An arginine projected from a helix of the target, a pterin-binding domain-containing protein from Halobacteria, into a site that also held leucines, alanines, several acidic residues and a short strand. The binder facing it was a nanobody. All structures here were predictions, and effects on binding were read from their computed interfaces rather than measured.

Target sequence: MNLKMAHEPNDADGLILNTLTEGRNSPQNLADKLDYSRQYVQNRLQLLNAAEFVENIGGGLYELTDKGRDEIGAPERDQLERVADALDEIEAAFERGDPEAARAALEQAQEAISDTNSND

Starting nanobody: EVQLVESGGGLVKPGGSLRLSCAASGFLRNAIVMAWFRQAPGKEREFVSAIASSGSINYADSVKGRFTISRDNAKNSLYLQMNSLRAEDTAVYYCAAFGRISPLSIGDYWGQGTLVTVSS

Structure prediction before any mutation:
Amino acid sequence: MNLKMAHEPNDADGLILNTLTEGRNSPQNLADKLDYSRQYVQNRLQLLNAAEFVENIGGGLYELTDKGRDEIGAPERDQLERVADALDEIEAAFERGDPEAARAALEQAQEAISDTNSND
Amino acid sequence: EVQLVESGGGLVKPGGSLRLSCAASGFLRNAIVMAWFRQAPGKEREFVSAIASSGSINYADSVKGRFTISRDNAKNSLYLQMNSLRAEDTAVYYCAAFGRISPLSIGDYWGQGTLVTVSS
């Protein structure tokens, strides 16, 4: 597999956000619970904070924002719908004779399946 | 495809200044956050500064007042002005973008890094 230093999928963000649904938390406690280094969790929290998914409420504590709560729910609720929508678009693109649209929709379906099947 | 290329690193004496640049290509119009991280020899990567698409700016406590992040949307570029440099600022500095990779996923992109050495 080619190493692409410019892009990394990040499963840790989901785990951090899910843990924060239980209440405010610190980088050290999150790291201990999720088995990451404190520095790695701090790095993720700084990015999540800049994206407004979490906020630093002082005393070294972070909590979810409303935007962060919405982000948690979207992938879980929508994965099967995303696959179904992509498959519908593949069929429609073939019916209208638009192979570029069909290819784009196939890529969307493949990405949605990848999210659903993290293991084989 | 998104690529981030850092430049501007080099050798500088303590108390000196350096300006880092990050040229971005590809689909950075979807980036929620652009950021600088750094990694000193033998240490984990750590957050330096971020600028959100909203214009909101964050700094690590260790660089606040000495470093200034800025973004030029027309040139699709990110900058870090580093003043009053100290030996502890010696590190490889990485440009990062956090945002939507495709209609179906969010992730982060990283550059290859530029070395900053602060030494007598």

Numbering is sequential along each chain, not by an antibody scheme. The arginine, target R44, formed a salt bridge with D108 in the binder's CDR3 loop, while binder V33, F37, F47 and F98 lay along the same helix. Each candidate was built on the reference, the best design so far, and its swaps were kept only if it became the new reference.

## Candidate 1: A50T+D108Y

Binder A50 in CDR2 grazed the target's own A50. D108, besides pairing with target R44, made a backbone hydrogen bond with target E8, whose negative charge lay close by. Predicted affinity decreased sharply, and no reliable pose emerged. Losing the salt bridge was a plausible cause, though the threonine may have contributed.

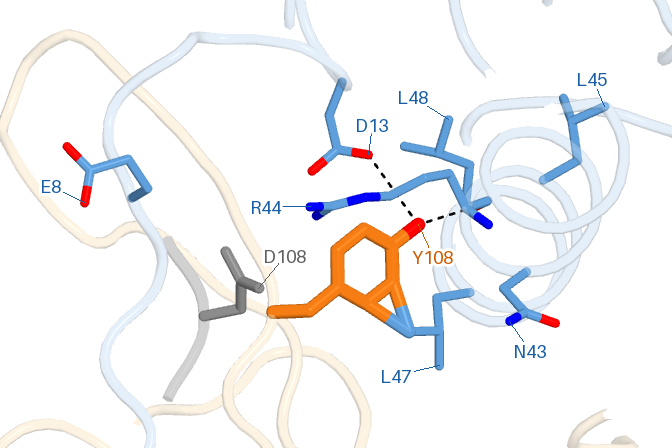
D108Y near target E8 and R44, with the old side chain gray, the new one orange and target residues blue. Each close-up shows one of several predicted models, with close polar atoms joined by dashes; the discussion ignores those that don't recur across predictions.

## Candidate 2: L104I

L104 in CDR3 brushed target R82 and D115. The swap was predicted to be neutral. Isoleucine rested against target P75 and R82, apparently an even trade between similar hydrophobic side chains.

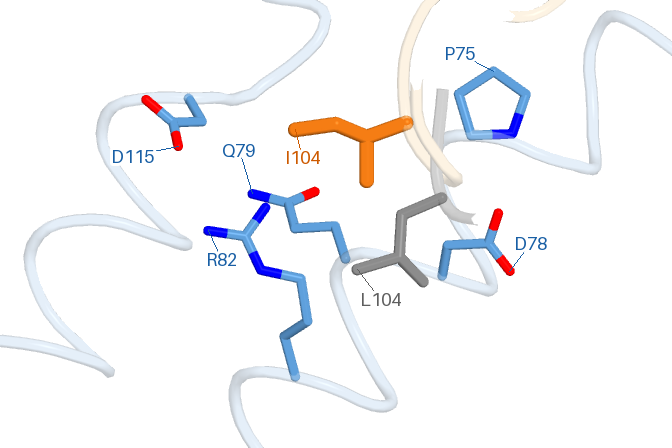
L104I near target P75, R82 and D115, with the old binder overlaid on the new pose.

## Candidate 3: D108E

This swap lengthened the partner of target R44 by one methylene while keeping its charge. Computed binding went down, and the nanobody could not be placed with confidence. Charge alone seemed insufficient, so aspartate's shorter reach probably mattered too.

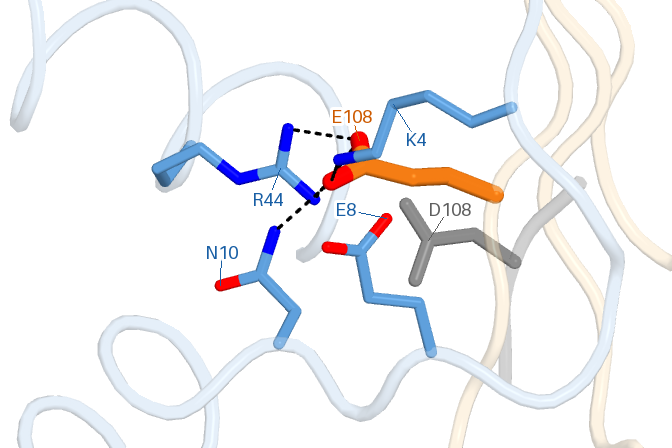
D108E beside target E8, N10 and R44.

## Candidate 4: G107A

G107 in CDR3 scarcely reached target E8. With alanine, predicted affinity was essentially unchanged. That contact stayed marginal, but the pose shifted, and CDR2 gains at target A50 and E52 may have offset CDR3 losses at target H7, A51 and F53.

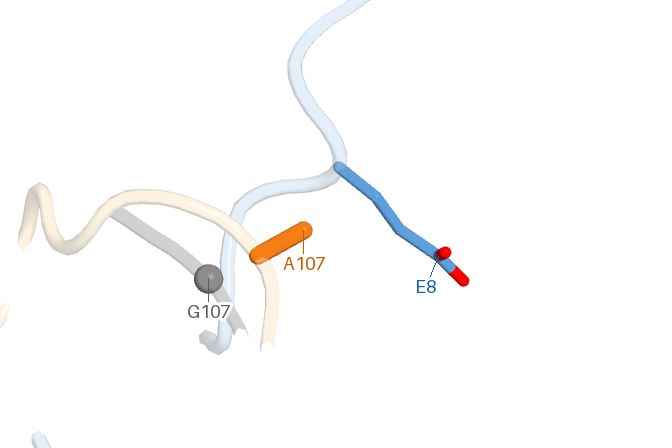
G107A beside target E8, with the old binder overlaid on the new pose.

## Candidate 5: L104H+D108R

L104 lay loosely by target R82 and D115, and D108 held target R44. The pair was predicted to impair binding severely, leaving no dependable pose. An arginine facing another arginine would be expected to repel it, although the histidine's share was unknown.

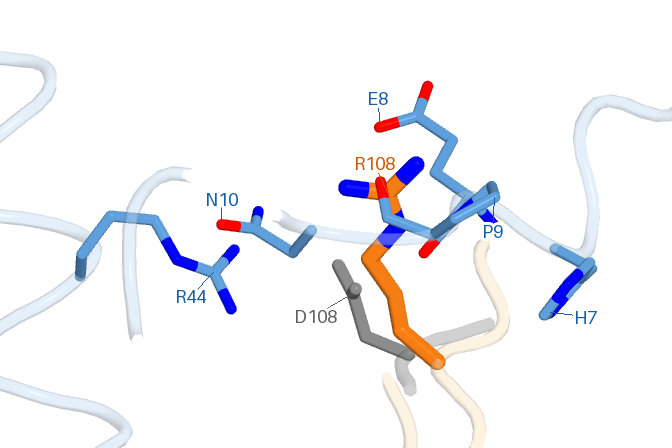
D108R near target E8 and R44, with the variant overlaid on the earlier pose.

## Candidate 6: I106F

I106 in CDR3 leaned only on target E71. Predicted affinity increased, and this candidate became the reference. Phenylalanine kept that contact and reached target D13, L17 and F53, while binder R100 gained a hydrogen bond to the target E71 backbone. Binder F98 lost touch with target F53, but the new ring probably filled this partly hydrophobic patch more completely.

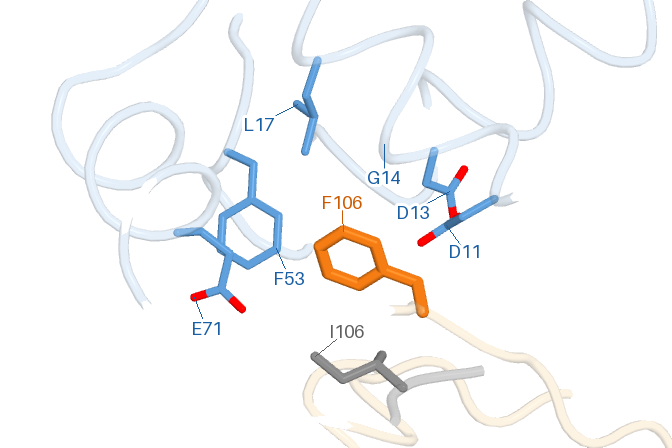
I106F among target D13, L17, F53 and E71, with the old binder overlaid on the new pose.

## Candidate 7: A35I+D108G

A35 in CDR1 just met target L47, and D108 bridged to target R44, now with target D13 nearby. Computed binding fell steeply, and the pose was uncertain. Glycine removed the charge and isoleucine may have crowded the helix, but the two effects could not be separated.

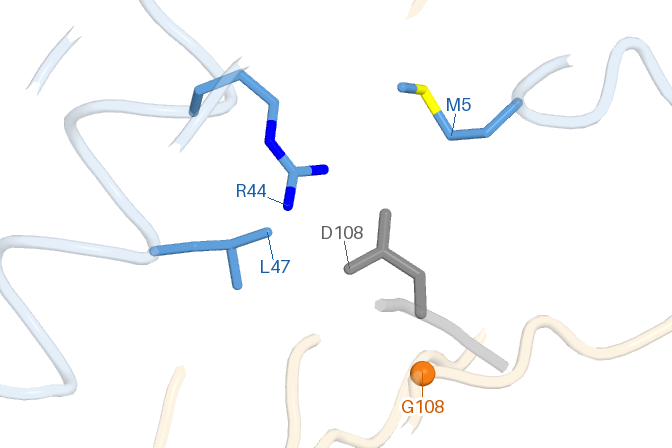
D108G near target R44 and L47, with the variant overlaid on the earlier pose.

## Candidate 8: V33L+F106W

V33 in CDR1 covered target A50 and A51, while F106 sat among target D13, L17, F53 and E71. Enlarging both was predicted to be strongly deleterious. Leucine traded target A51 for L47. Tryptophan formed hydrogen bonds with target N10 and E71 but left D13 and L17, suggesting that added polar contacts could not make up for a poorer fit at one or both positions.

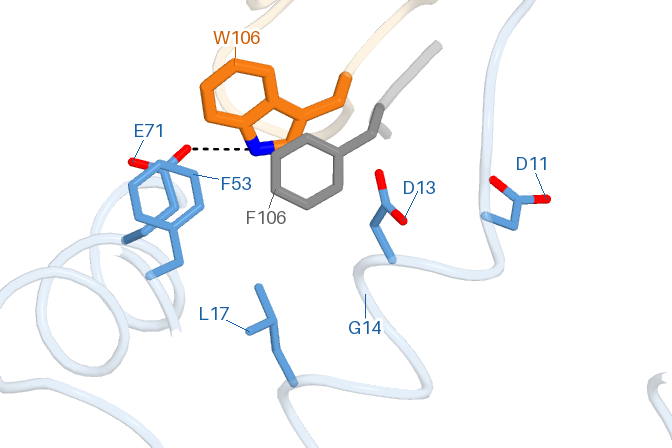
F106W among target D13, L17, F53 and E71.

## Candidate 9: F98H+P103F

In CDR3, F98 contacted target D13, L47, L48 and A51, and P103 skimmed target P75. Predicted affinity decreased. In a shifted pose, histidine hydrogen-bonded to target D13 and R44, while F103 remained peripheral. Giving up the hydrophobic contacts at 98 seemed the likelier cost.

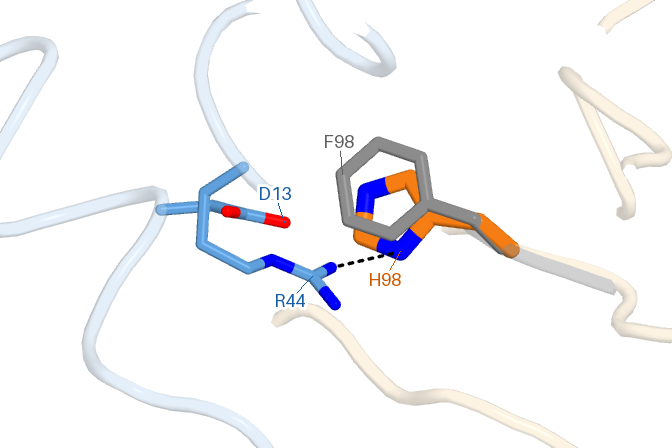
F98H by target D13 and R44, with the old binder overlaid on the new pose.

## Candidate 10: S56N

S56 in CDR2 made only glancing contact with target E52. The swap was predicted to be beneficial and joined I106F in the reference. Asparagine hydrogen-bonded to the backbone of target A50, and binder N58 to that of target Q46, although binder S54 lost its bond to target E52. The longer side chain probably spanned a gap that serine could not.

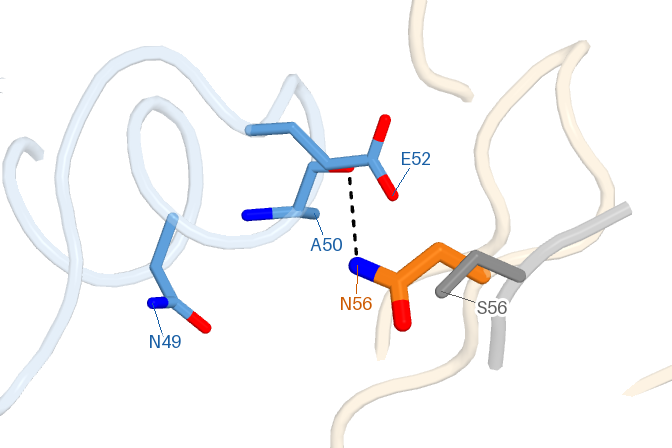
S56N beside target N49, A50 and E52.

## Candidate 11: V33Q

V33 rested on target A50 and A51. With glutamine, computed binding dropped sharply, and no trustworthy pose remained. The methyl groups of two alanines presumably suited a compact nonpolar partner far better than a long, polar amide.

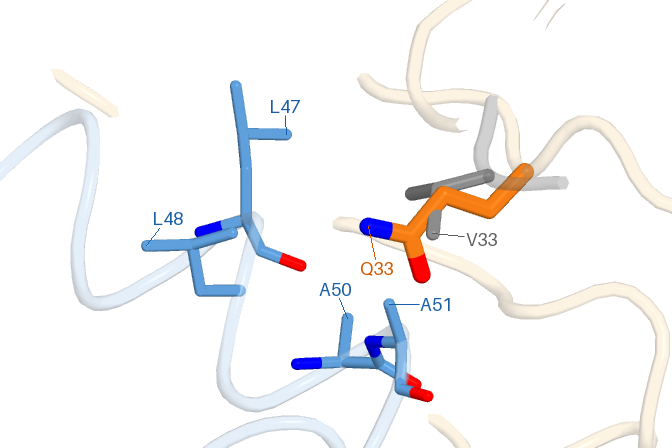
V33Q near target A50 and A51, with the variant overlaid on the earlier pose.

## Candidate 12: D108L+Y109V

In this reference D108 bonded to target N10 as well as R44, and its neighbor Y109 had no consistent contact. The swaps were predicted to impair binding. Leucine lay against target R44 and L47, while binder F47 and N58 each lost a hydrogen bond to the helix. Nonpolar contact appeared to be a poor substitute for the salt bridge.

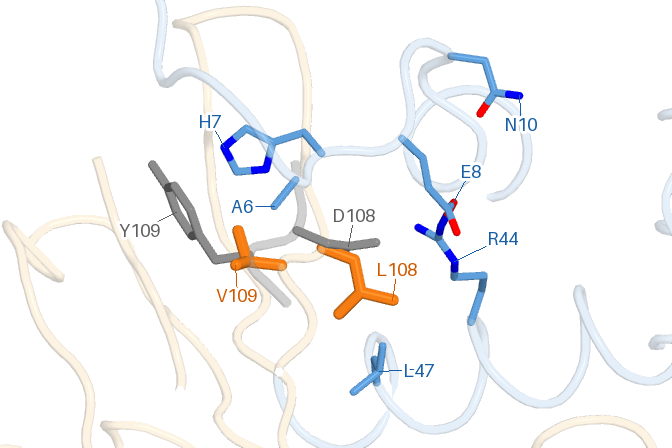
D108L+Y109V near target H7, N10, R44 and L47.

## Candidate 13: I32R+Y109N

I32 in CDR1 touched target A51 and F53, whereas Y109 lacked a stable partner. Predicted affinity went down. Arginine formed a salt bridge with target E71 but approached the positive target R77, and the pose moved, drawing binder F98 off target D13 and L48. Repulsion and lost packing may have outweighed the new ion pair.

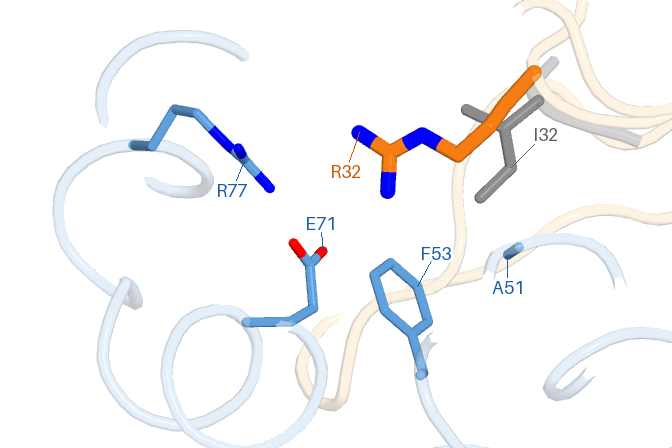
I32R among target A51, F53, E71 and R77.

## Candidate 14: F98Y

F98 nestled against target D13, L47 and L48. Adding a hydroxyl was predicted to be neutral. Tyrosine hydrogen-bonded to target D13 but no longer covered the leucines, and binder F106 lost its contact with that aspartate. Gains and losses seemed to cancel.

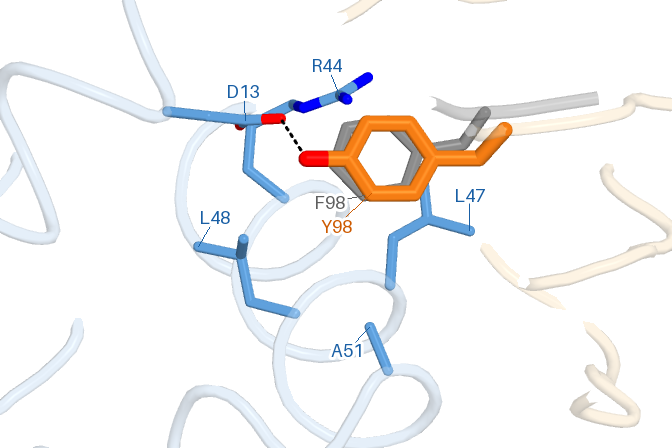
F98Y near target D13, L47 and L48.

## Candidate 15: F106H+D108F

F106 occupied the patch around target L17 and F53, and D108 engaged target N10 and R44. A large decrease in predicted affinity followed. Histidine retained only target E71, now with a hydrogen bond, while F108 lay on target R44 and L47. The design probably suffered from losing hydrophobic contact and a charge pair at once.

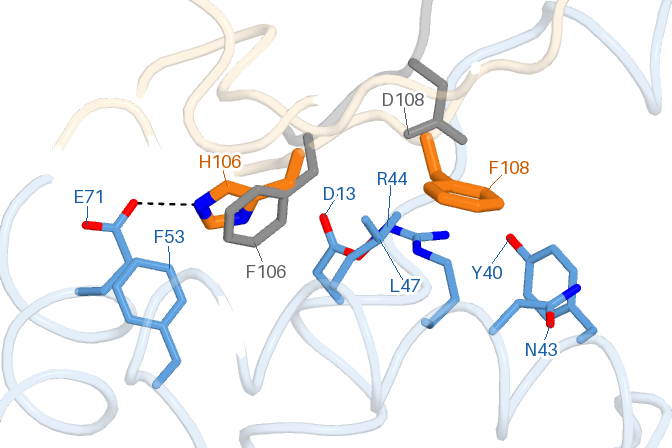
F106H+D108F near target R44, L47, F53 and E71.

## Candidate 16: N56F

N56 hydrogen-bonded to the backbone of target A50. Computed binding held about level with phenylalanine, so asparagine stayed. The ring spread over target N49, A50 and E52, and binder S54 regained its bond to target E52, which together apparently made up for the missing amide.

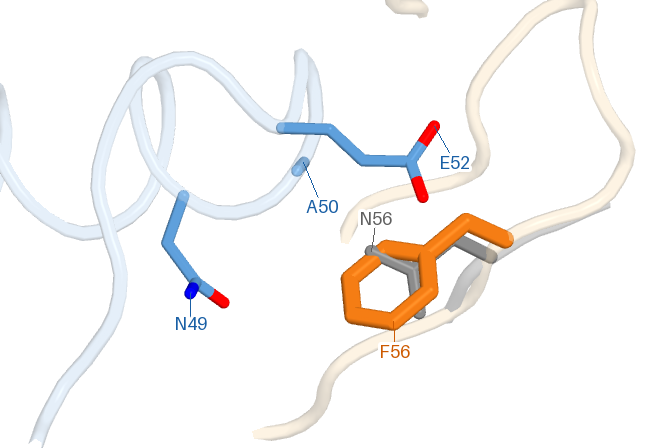
N56F beside target N49, A50 and E52.

## Candidate 17: N56V

The same asparagine, bonded to target A50, was next replaced by valine. This was predicted to be deleterious. Valine hardly reached target E52, and binder N58 lost its contacts with target A50 and the Q46 backbone. Like serine, valine seemed too short to engage the helix as asparagine and phenylalanine had.

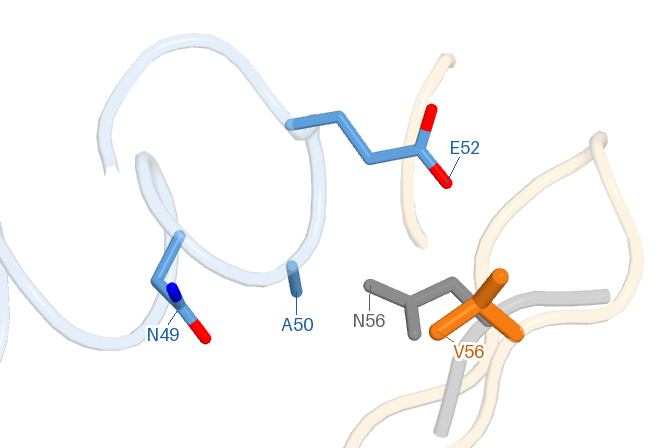
N56V beside target N49, A50 and E52.

## Candidate 18: L104G+G107V

L104 now lay against target P75 and N119, and G107 lightly touched target P9 and N10. The pair was predicted to improve binding and entered the reference. The G104 backbone hydrogen-bonded to target E71, and valine covered target H7, E8 and P9, although binder I32 and R100 each lost a contact. A more flexible loop, better packing on the strand, or both could explain the gain.

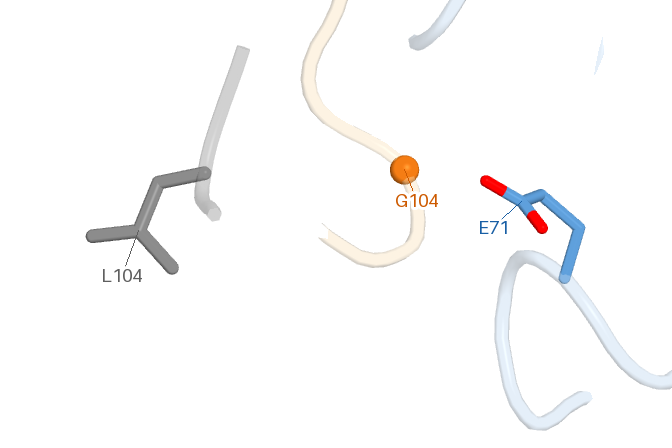
L104G beside target E71, with the old binder overlaid on the new pose.

## What the predictions favored

The best design carried S56N+L104G+I106F+G107V. Its predicted binding was far better than that of the start, and its interface was modelled with confidence.

Final nanobody: EVQLVESGGGLVKPGGSLRLSCAASGFLRNAIVMAWFRQAPGKEREFVSAIASSGNINYADSVKGRFTISRDNAKNSLYLQMNSLRAEDTAVYYCAAFGRISPGSFVDYWGQGTLVTVSS

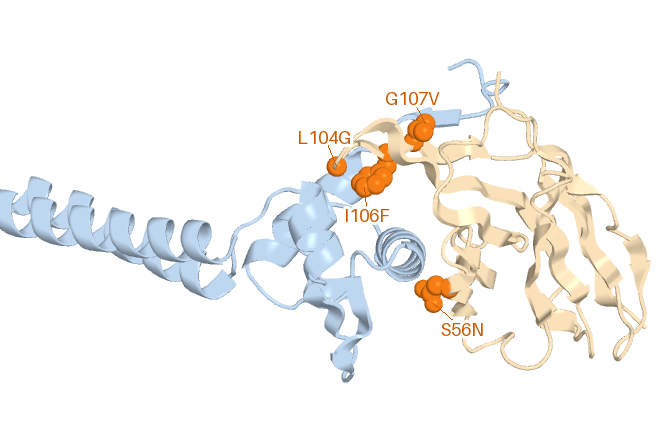
The final complex, with the target pale blue, the binder pale orange and side chains that differ from the start as orange spheres.

The predictions favored aspartate at binder position 108, opposite target R44. Every candidate that replaced it fared worse, although only glutamate was tested alone. Nearby, they favored phenylalanine at 106 to reach target L17 and F53, phenylalanine or tyrosine at 98, and a compact valine at 33 against target A50 and A51. Binder framework residues F37, E44, R45 and F47, never varied, held the target stretch from S37 to L47.

Position 56 did best with a side chain long enough to meet target A50, by either hydrogen bonding or packing. Glycine at 104 and valine at 107 were favored as a pair, contacting target E71 and the H7 to P9 strand respectively.

The models argued against a long polar residue at 33, against enlarging 33 and 106 together, and against combinations that put histidine at 98 or 106 or arginine at 32. In those combinations a new hydrogen bond or salt bridge appeared, yet hydrophobic contacts were lost and predicted affinity fell.